# Mutating a nanobody against a pyridoxamine 5'-phosphate oxidase domain protein

Target, a pyridoxamine 5'-phosphate oxidase N-terminal domain-containing protein from Gammaproteobacteria: MTTNRQEVLQNRLGPEIQELKAQCKTVMLATVGEDGNPNVSYAPFAINNGEYQVFISTIARHARNLQEVPKVSLMLIEDESQSRQIFARRRLSFDAVARVVERESEEWHSGVEALKARHGALMDELSRMKDFHLFSFKPSQGLFVKGFGQAFQVSNDDLVSFVHLVEGHQE

Starting binder, a nanobody (VHH): EVQLVESGGGLVQAGGSLRLFCAASGFTISDYKMAWLRQAPGKRREWVALINRSGRTFYADSVKDRFTISRDNAKNTVSLQMNSLKPEDTAIYFCARKEALFYTLWGQGTQVTVSS

The predicted pose of the binder on its target:
């Protein structure tokens, strides 16, 4: 193993993970309603104190789902136009637990400002709308994929585990 | 008076089991989503389990298949059966009532300590 190989892996992949986070302006969301039906959507996001934050309206299905079931799967994925291999697009996904940040709290203001810094002044208008709420997603475990046979388990701290994945085509 | 009171916490060895209870007064629990959350030292309060008005249950991945939330409408209580406990389950456990996005009522919490 072991610790030295983990350090080498982290030094190589850590910057790539941070680059993907910076390049993606939106995050894909998989939510479920209380009936168990899945829903896929997306939202602009910002990272605030290690959590992914989105500002979404309760009119939209993903927010209604999160009211009922505070579980979400998140995915950051490279744009198709930048993909070298469409069957293995570079991506980061993880499971997360959702919580709502109380409006006008210190954290709410920090999150709205982080979103405004990334996505612009429309946030001023949205932050005044009572149906929009700040959701914070705390990641648990995830997966970083950069190609065929190149999938790596990732912790909530972006620490990459050495994972020998037995996948790919068997001939 | 509208309140939630947790009980059943304590010290337990790793691998052991514990059952928490939450007694509600002043309202009917089956009219609301009810949840258990926990807070470990130095950490944010995190969601553990939820039972909705129809009785469907949902769990955080960290406790799925080990914890079971249930509701007793006759006693107006919610409980949390915790099996295969791990040291990382050590926390203050809170019962809460949820309406739409927000937890609108909290209990005082009950301490669970899991020793190795």
């Amino acid at each position: 193993m072991t610790t030295n190989r983990q350090e080498v892996l982290q030094n190589r992949l850590g910057p790539e993970i941070q680059e993907l986070k910076a390049q993606c302006k939106t995050v894909m969301l998989a939510t479920v309603g209380e009936d168990g039906n899945p829903n896929v959507s997306y939202a602009p996001f910002a990272i605030n104190n290690g959590e992914y934050q989105v500002f979404i309206s309760t009119i939209a299905r993903h927010a209604r789902n999160l009211q009922e079931v505070p579980k979400v799967s998140l995915m950051l994925i490279e744009d198709e136009s930048q993909s070298r291999q469409i069957f293995a697009r570079r991506r980061l996904s993880f499971d997360a637990v959702a919580r709502v940040v109380e409006r006008e709290s210190e954290e709410w203001h920090s999150g709205v400002e982080a979103l405004k810094a990334r996505h612009g002044a429309l946030m001023d208008e949205l932050s005044r709308m009572k149906d929009f709420h700040l959701f914070s997603f705390k990641p648990s475990q995830g997966l970083f994929v950069k190609g065929f046979g190149q999938a790596f388990q990732v912790s909530n701290d972006d620490l990459v585990s050495f994972v020998h994945l037995v996948e790919g085509h068997q001939e | 008076e509208v309140q939630l009171v947790e009980s059943g916490g304590g010290l337990v060895q790793a691998g052991g089991s514990l059952r928490l209870f939450c007694a509600a007064s002043g309202f009917t629990i089956s009219d609301y989503k009810m949840a258990w959350l926990r807070q470990a030292p130095g950490k944010r309060r995190e969601w553990v389990a939820l039972i909705n008005r129809s009785g469907r249950t949902f769990y955080a991945d960290s406790v799925k298949d080990r914890f079971t939330i249930s509701r007793d409408n006759a006693k107006n209580t919610v409980s949390l059966q915790m099996n295969s406990l791990k040291p990382e389950d050590t926390a203050i456990y809170f019962c809460a009532r949820k309406e739409a996005l927000f937890y609108t009522l909290w209990g005082q919490g009950t301490q669970v300590t899991v020793s190795s």

Residues are numbered sequentially along each chain, not by an antibody scheme. Every structure and binding outcome here is a computer prediction, with no assay behind it.

The site spans loops, strands and helices, and the nanobody meets it with both CDRs and framework. In CDR1, Lys33 forms a salt bridge with target Glu68 and a hydrogen bond to the backbone of Gln67. In CDR2, Asn52, Arg56 and Phe58 gather around target Glu34. In CDR3, Lys98 also bonds to the Gln67 backbone, while Leu101 and Phe102 rest on a patch around target Val100. The framework adds Trp47, lying against target Pro70, Lys71 and Val97, and several salt bridges.

## 1. Phe58Gly + Ala100Val

The Phe58Gly + Ala100Val mutant is predicted to bind far less avidly than the starting design. It cannot be placed on the target with confidence. Binder Phe58 normally lies against target Glu34 and Val69, and glycine has no side chain to fill that space. In CDR3, Ala100 only grazes target Gln67, where valine adds bulk. Either change could be responsible.

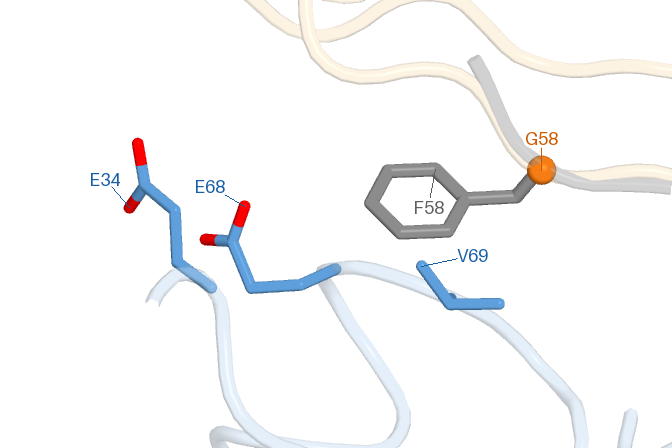
Phe58Gly beside target Glu34, Glu68 and Val69, with the old side chain in gray, the new in orange and target residues in blue. Here and below, any dashes link polar atoms that lie close in one sampled model; a bond that most other predictions lack is treated as absent in the text.

## 2. Asn52Ser

Asn52Ser makes the nanobody a better predicted binder, and this mutant becomes the best design so far. Asparagine in CDR2 hydrogen-bonds to target Glu34, whereas the shorter serine only brushes it. Binder Lys33 also loses its salt bridge with target Glu68, though it now pairs with Glu34. The lost contacts do not explain a gain, but a smaller residue may let the neighbors settle more comfortably.

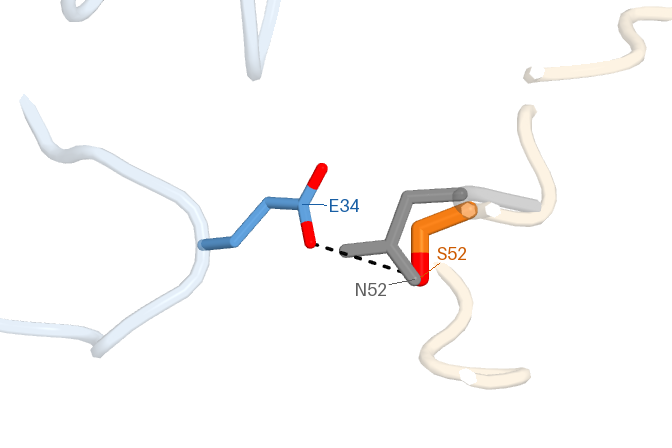
Asn52Ser beside target Glu34.

## 3. Phe102Leu

With Phe102Leu, binding is predicted to be looser than in the best design so far. The CDR3 phenylalanine sits against target Val100 and His133, while leucine makes no lasting contact. New packing elsewhere, of binder Arg56 on target Asp35 and binder Asp61 on target Asp95, does not compensate. Being hydrophobic seems insufficient here, and the ring's reach and flat face probably matter.

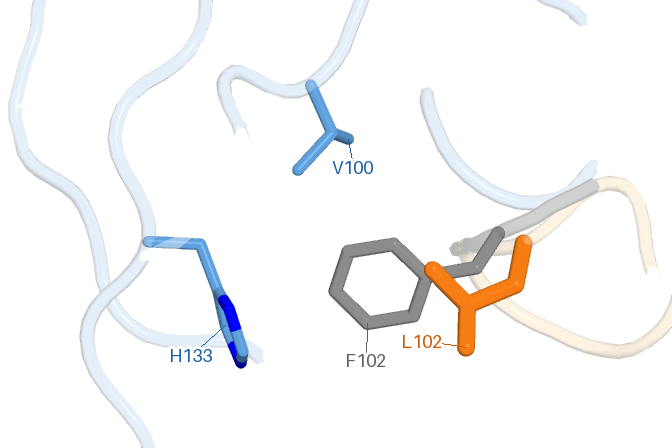
Phe102Leu with target Val100 and His133.

## 4. Lys98Gln + Leu101Ala

Predicted binding under Lys98Gln + Leu101Ala is severely impaired. Gln98 keeps lysine's hydrogen bond to the backbone of target Gln67, though it lacks the charge. Leu101 touches target Thr58, Gln67, Val100, His133 and Phe135, and alanine reaches only Gln67. Binder Lys33 gains contacts with target Glu34 and Glu68, while binder Trp47 leaves target Lys71. Emptying the leucine's niche is a plausible cause, but the two mutations are not separated.

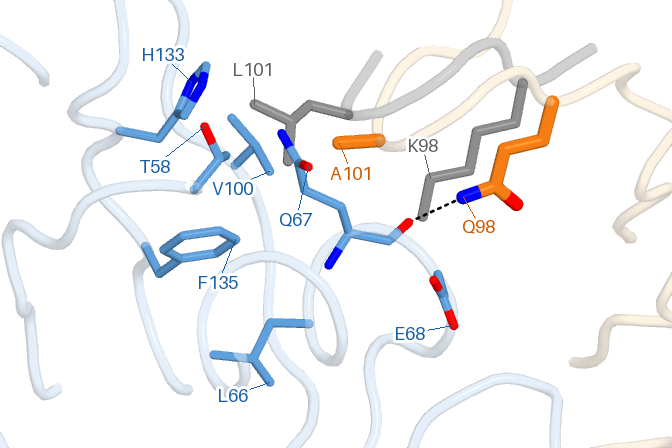
Leu101Ala and Lys98Gln among target Thr58, Gln67, Val100, His133 and Phe135.

## 5. Lys33Ser + Arg56Leu + Phe58Tyr

Think of Lys33Ser + Arg56Leu + Phe58Tyr as a large downgrade to predicted binding. No reliable pose emerges. All three original residues touch target Glu34: Lys33 through a salt bridge, Arg56 through a hydrogen bond to its backbone, and Phe58 through packing. Removing two positive charges beside an acidic loop may be costly, and the added hydroxyl of Tyr58 cannot be judged separately.

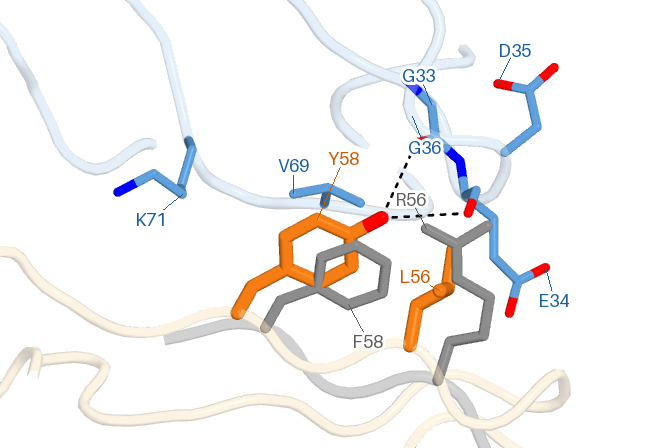
Phe58Tyr and Arg56Leu near target Glu34, Asp35, Val69 and Lys71.

## 6. Ser52Arg + Arg56Tyr + Phe102Leu

All told, the Ser52Arg + Arg56Tyr + Phe102Leu mutant is expected to bind much more weakly than the best design so far. Its placement is uncertain. Arginine at 52 complements target Glu34 in charge but may be too large, and tyrosine replaces the Arg56 side chain that bonds to the Glu34 backbone. Phe102Leu is already unfavorable alone, and the CDR2 changes probably add to its cost.

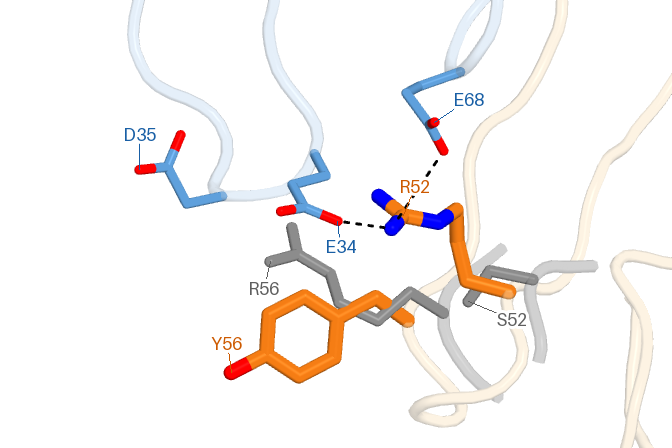
Ser52Arg and Arg56Tyr near target Glu34, Asp35 and Glu68.

## 7. Lys98Met + Leu101Trp + Phe102His

The Lys98Met + Leu101Trp + Phe102His mutant is predicted to bind far less avidly than the best design so far. Methionine cannot supply lysine's hydrogen bond, and neither Met98 nor His102 stays in contact with the target. Trp101 gains a backbone-to-backbone hydrogen bond with target Gln67 and still touches Gln67, Val100 and His133, but loses Thr58 and Phe135. The nanobody shifts, and its Arg44 loses a salt bridge with target Glu51. Tryptophan may be too bulky to seat as leucine does, though all three changes are suspects.

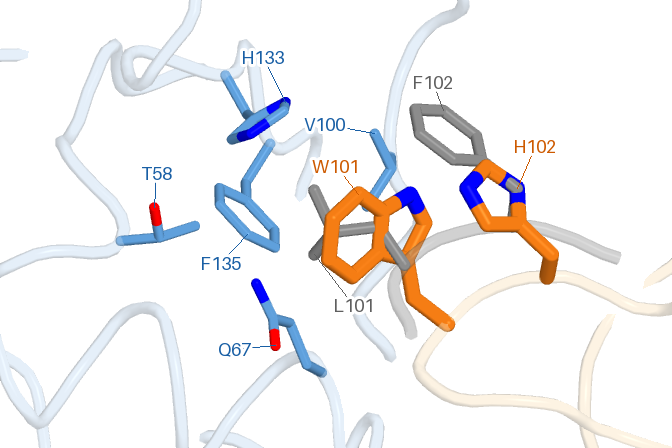
Leu101Trp and Phe102His with target Thr58, Gln67, Val100, His133 and Phe135.

## 8. Leu50Val + Lys98Thr

Leu50Val + Lys98Thr makes the nanobody a much poorer predicted binder. The model finds no convincing arrangement for the complex. Leu50 in CDR2 lies lightly against target Glu68 and Pro70, and valine is shorter. Threonine is probably too short to reach the backbone of target Gln67 as Lys98 does. Their separate costs are unknown.

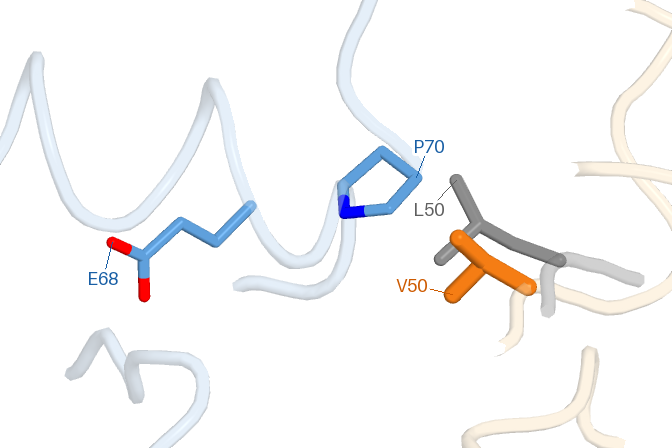
Leu50Val near target Glu68 and Pro70.

## 9. Leu50Asp

With Leu50Asp, modelled binding is far looser than in the best design so far. Aspartate makes the same glancing contacts with target Glu68 and Pro70 as leucine. Binder Lys33 gains a hydrogen bond to the Glu68 backbone, while binder Glu46 loses its salt bridge with target Lys138. Leucine may serve as nonpolar filler, and a carboxylate near Glu68 could add repulsion. A residue with little direct contact can still matter greatly.

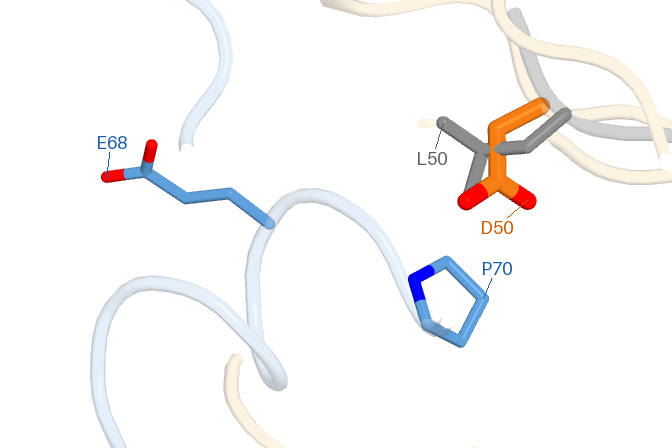
Leu50Asp near target Glu68 and Pro70.

## 10. Lys33Arg + Arg53Lys

Predicted binding under Lys33Arg + Arg53Lys is improved, and this mutant becomes the best design so far. Lys33 pairs with target Glu34 and bonds to the Gln67 backbone. Arg33 gives up that hydrogen bond but forms salt bridges with both Glu34 and Glu68 and packs against the latter, as its broad guanidinium group allows. Neither residue at binder position 53 holds a contact with the target. The contacts thus point to Arg33, although it is not tested alone.

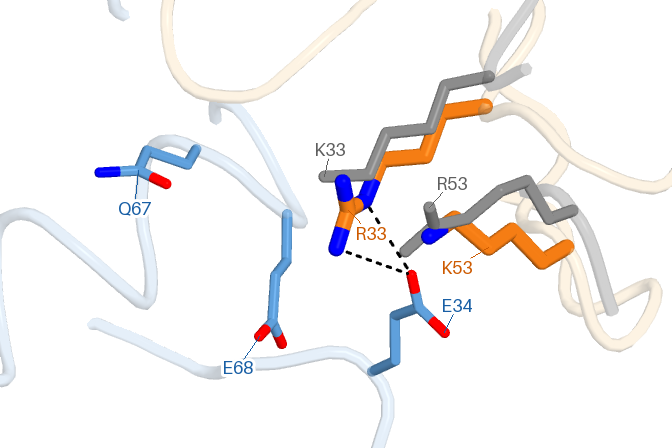
Lys33Arg and Arg53Lys with target Glu34, Gln67 and Glu68.

## 11. Arg56Lys + Tyr59Asp + Ala100Gly

Think of Arg56Lys + Tyr59Asp + Ala100Gly as an upgrade to predicted binding, with all three carried into the best design so far. Lys56 keeps the hydrogen bond to the backbone of target Glu34. Binder position 59 bonds to target Lys71 through its own backbone, so aspartate serves as tyrosine did. Gly100, like alanine, only skims target Gln67. These unchanged contacts do not account for the gain or assign it to one mutation.

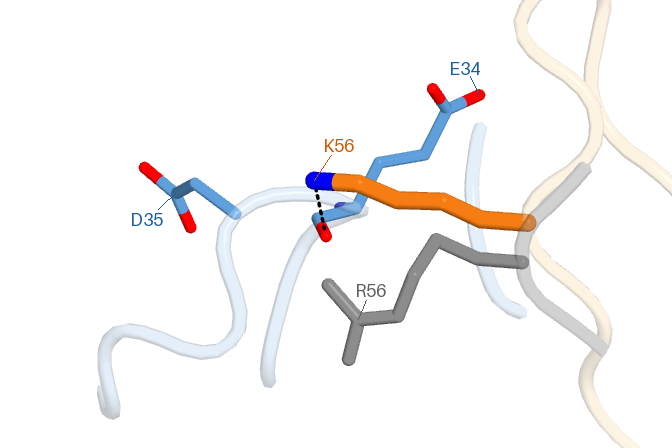
Arg56Lys beside target Glu34 and Asp35.

## 12. Lys98Ile

All told, the Lys98Ile mutant is expected to bind much more weakly than the best design so far. Isoleucine has no side-chain donor for the backbone of target Gln67 and loses steady contact, while binder Phe102 comes off target Val100. Binder Arg33 picks up hydrogen bonds to the Gln67 and Glu68 backbones, and Leu50 settles onto target Pro70, without making up the loss. This single mutation suggests that lysine's long, charged side chain helps hold CDR3 in place.

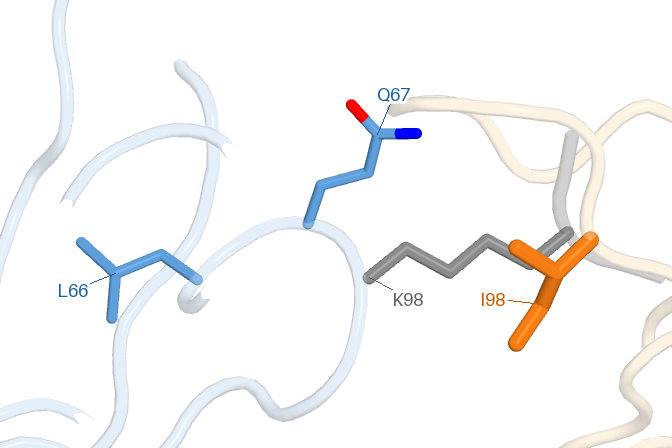
Lys98Ile beside target Leu66 and Gln67.

## 13. Ser52Asn

The Ser52Asn mutant is predicted to bind less avidly than the best design so far. In this background, serine and asparagine both rest against target Glu34, so the contacts offer no explanation. Still, the reversion agrees with mutant 2: serine is favored over asparagine in two different settings.

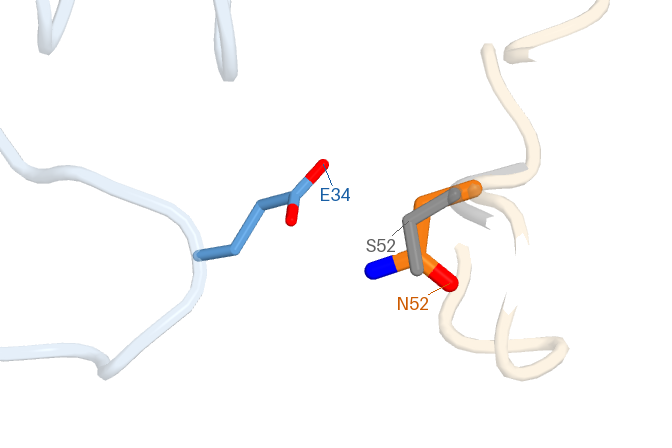
Ser52Asn beside target Glu34.

## 14. Lys56Asn + Phe58Asp + Leu101Tyr

Lys56Asn + Phe58Asp + Leu101Tyr makes predicted binding much worse. With no trustworthy pose, we can reason only from the earlier contacts. Asn56 removes a positive charge near target Glu34, and Asp58 puts a negative one where a ring lay against Glu34 and Val69. Tyr101 may also crowd the niche that leucine occupies. Any of these could contribute.

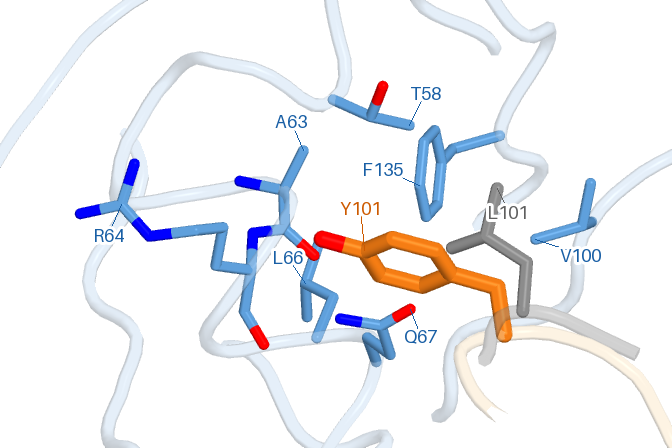
Leu101Tyr, laid onto the earlier design's pose, among target Thr58, Gln67, Val100 and Phe135.

## 15. Arg33Asn + Leu50Lys + Lys98Tyr

With Arg33Asn + Leu50Lys + Lys98Tyr, binding is expected to be far looser than in the best design so far. The position of the nanobody is unresolved. Asparagine cannot reproduce the salt bridge from Arg33 to target Glu34, Lys50 puts charge in a formerly nonpolar spot, and tyrosine replaces the lysine that bonds to target Gln67. Any attraction between Lys50 and target Glu68 appears insufficient to offset the rest.

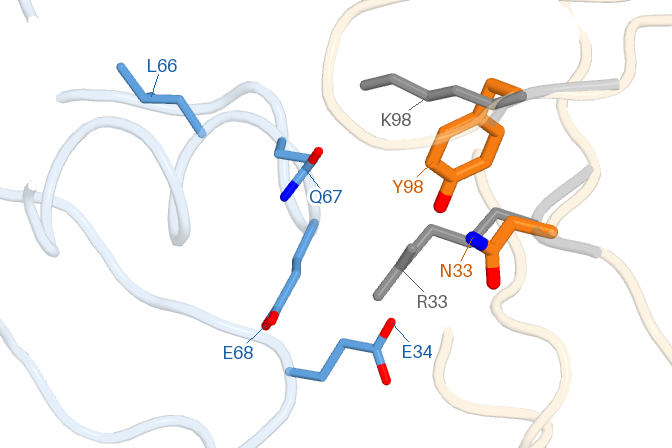
Arg33Asn and Lys98Tyr, laid onto the earlier design's pose, near target Glu34, Leu66, Gln67 and Glu68.

## 16. Lys56Met + Lys98Arg + Leu101Ile

Predicted binding under Lys56Met + Lys98Arg + Leu101Ile is impaired. Arg98 bonds to the backbones of both target Leu66 and Gln67, and Ile101 keeps all of leucine's partners. Met56, however, loses the hydrogen bond to the backbone of target Glu34 and scarcely reaches that residue. This is the most visible loss, though a subtler misfit in CDR3 cannot be excluded.

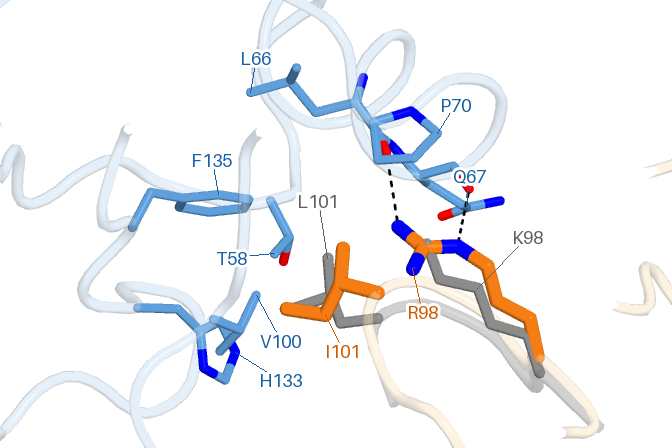
Leu101Ile and Lys98Arg among target Thr58, Leu66, Gln67, Val100, His133 and Phe135.

## What this target wants from a binder

The best design overall is mutant 11, carrying Lys33Arg + Asn52Ser + Arg53Lys + Arg56Lys + Tyr59Asp + Ala100Gly. It is predicted to bind far better than the starting design, and its interface is modelled with confidence.

Final sequence: EVQLVESGGGLVQAGGSLRLFCAASGFTISDYRMAWLRQAPGKRREWVALISKSGKTFDADSVKDRFTISRDNAKNTVSLQMNSLKPEDTAIYFCARKEGLFYTLWGQGTQVTVSS

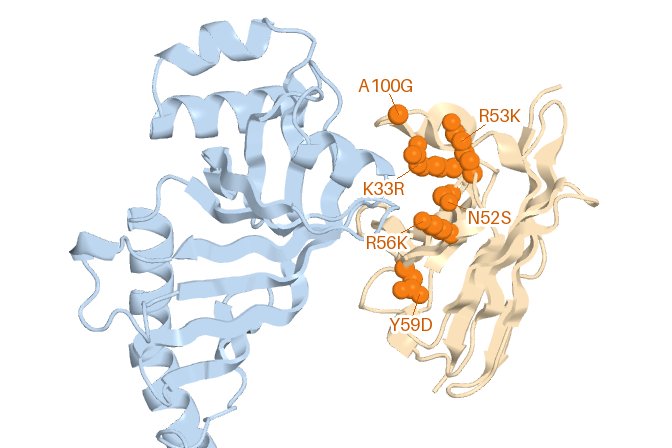
The final complex, with the target in pale blue, the binder in pale orange and side chains that differ from the start as orange spheres.

Around target Glu34 and Glu68, the predictions favor positive side chains at binder positions 33 and 56, best as Arg33 and Lys56, together with a small serine at 52. They also favor keeping Leu50 and Phe58 as nonpolar neighbors, although Phe58 is only ever changed alongside other residues.

In CDR3, they favor Lys98 as a long donor to the backbone of target Gln67, Leu101 in the niche lined by target Thr58, Val100, His133 and Phe135, and an aromatic Phe102 against Val100 and His133. Every mutant replacing Leu101 fares worse, but each also carries other changes.

The framework supplies the rest. Binder Trp47 covers target Pro70, Lys71 and Val97, while binder Arg44, Glu46 and Asp61 pair with target Glu107, Lys138 and Lys71, respectively. These positions are never mutated, so their importance is inferred from contacts alone.

The predictions argue most directly against aspartate at 50, asparagine at 52, isoleucine at 98 and leucine at 102. Combined mutations also caution against removing positive charge near target Glu34 or greatly changing the size of binder residue 101.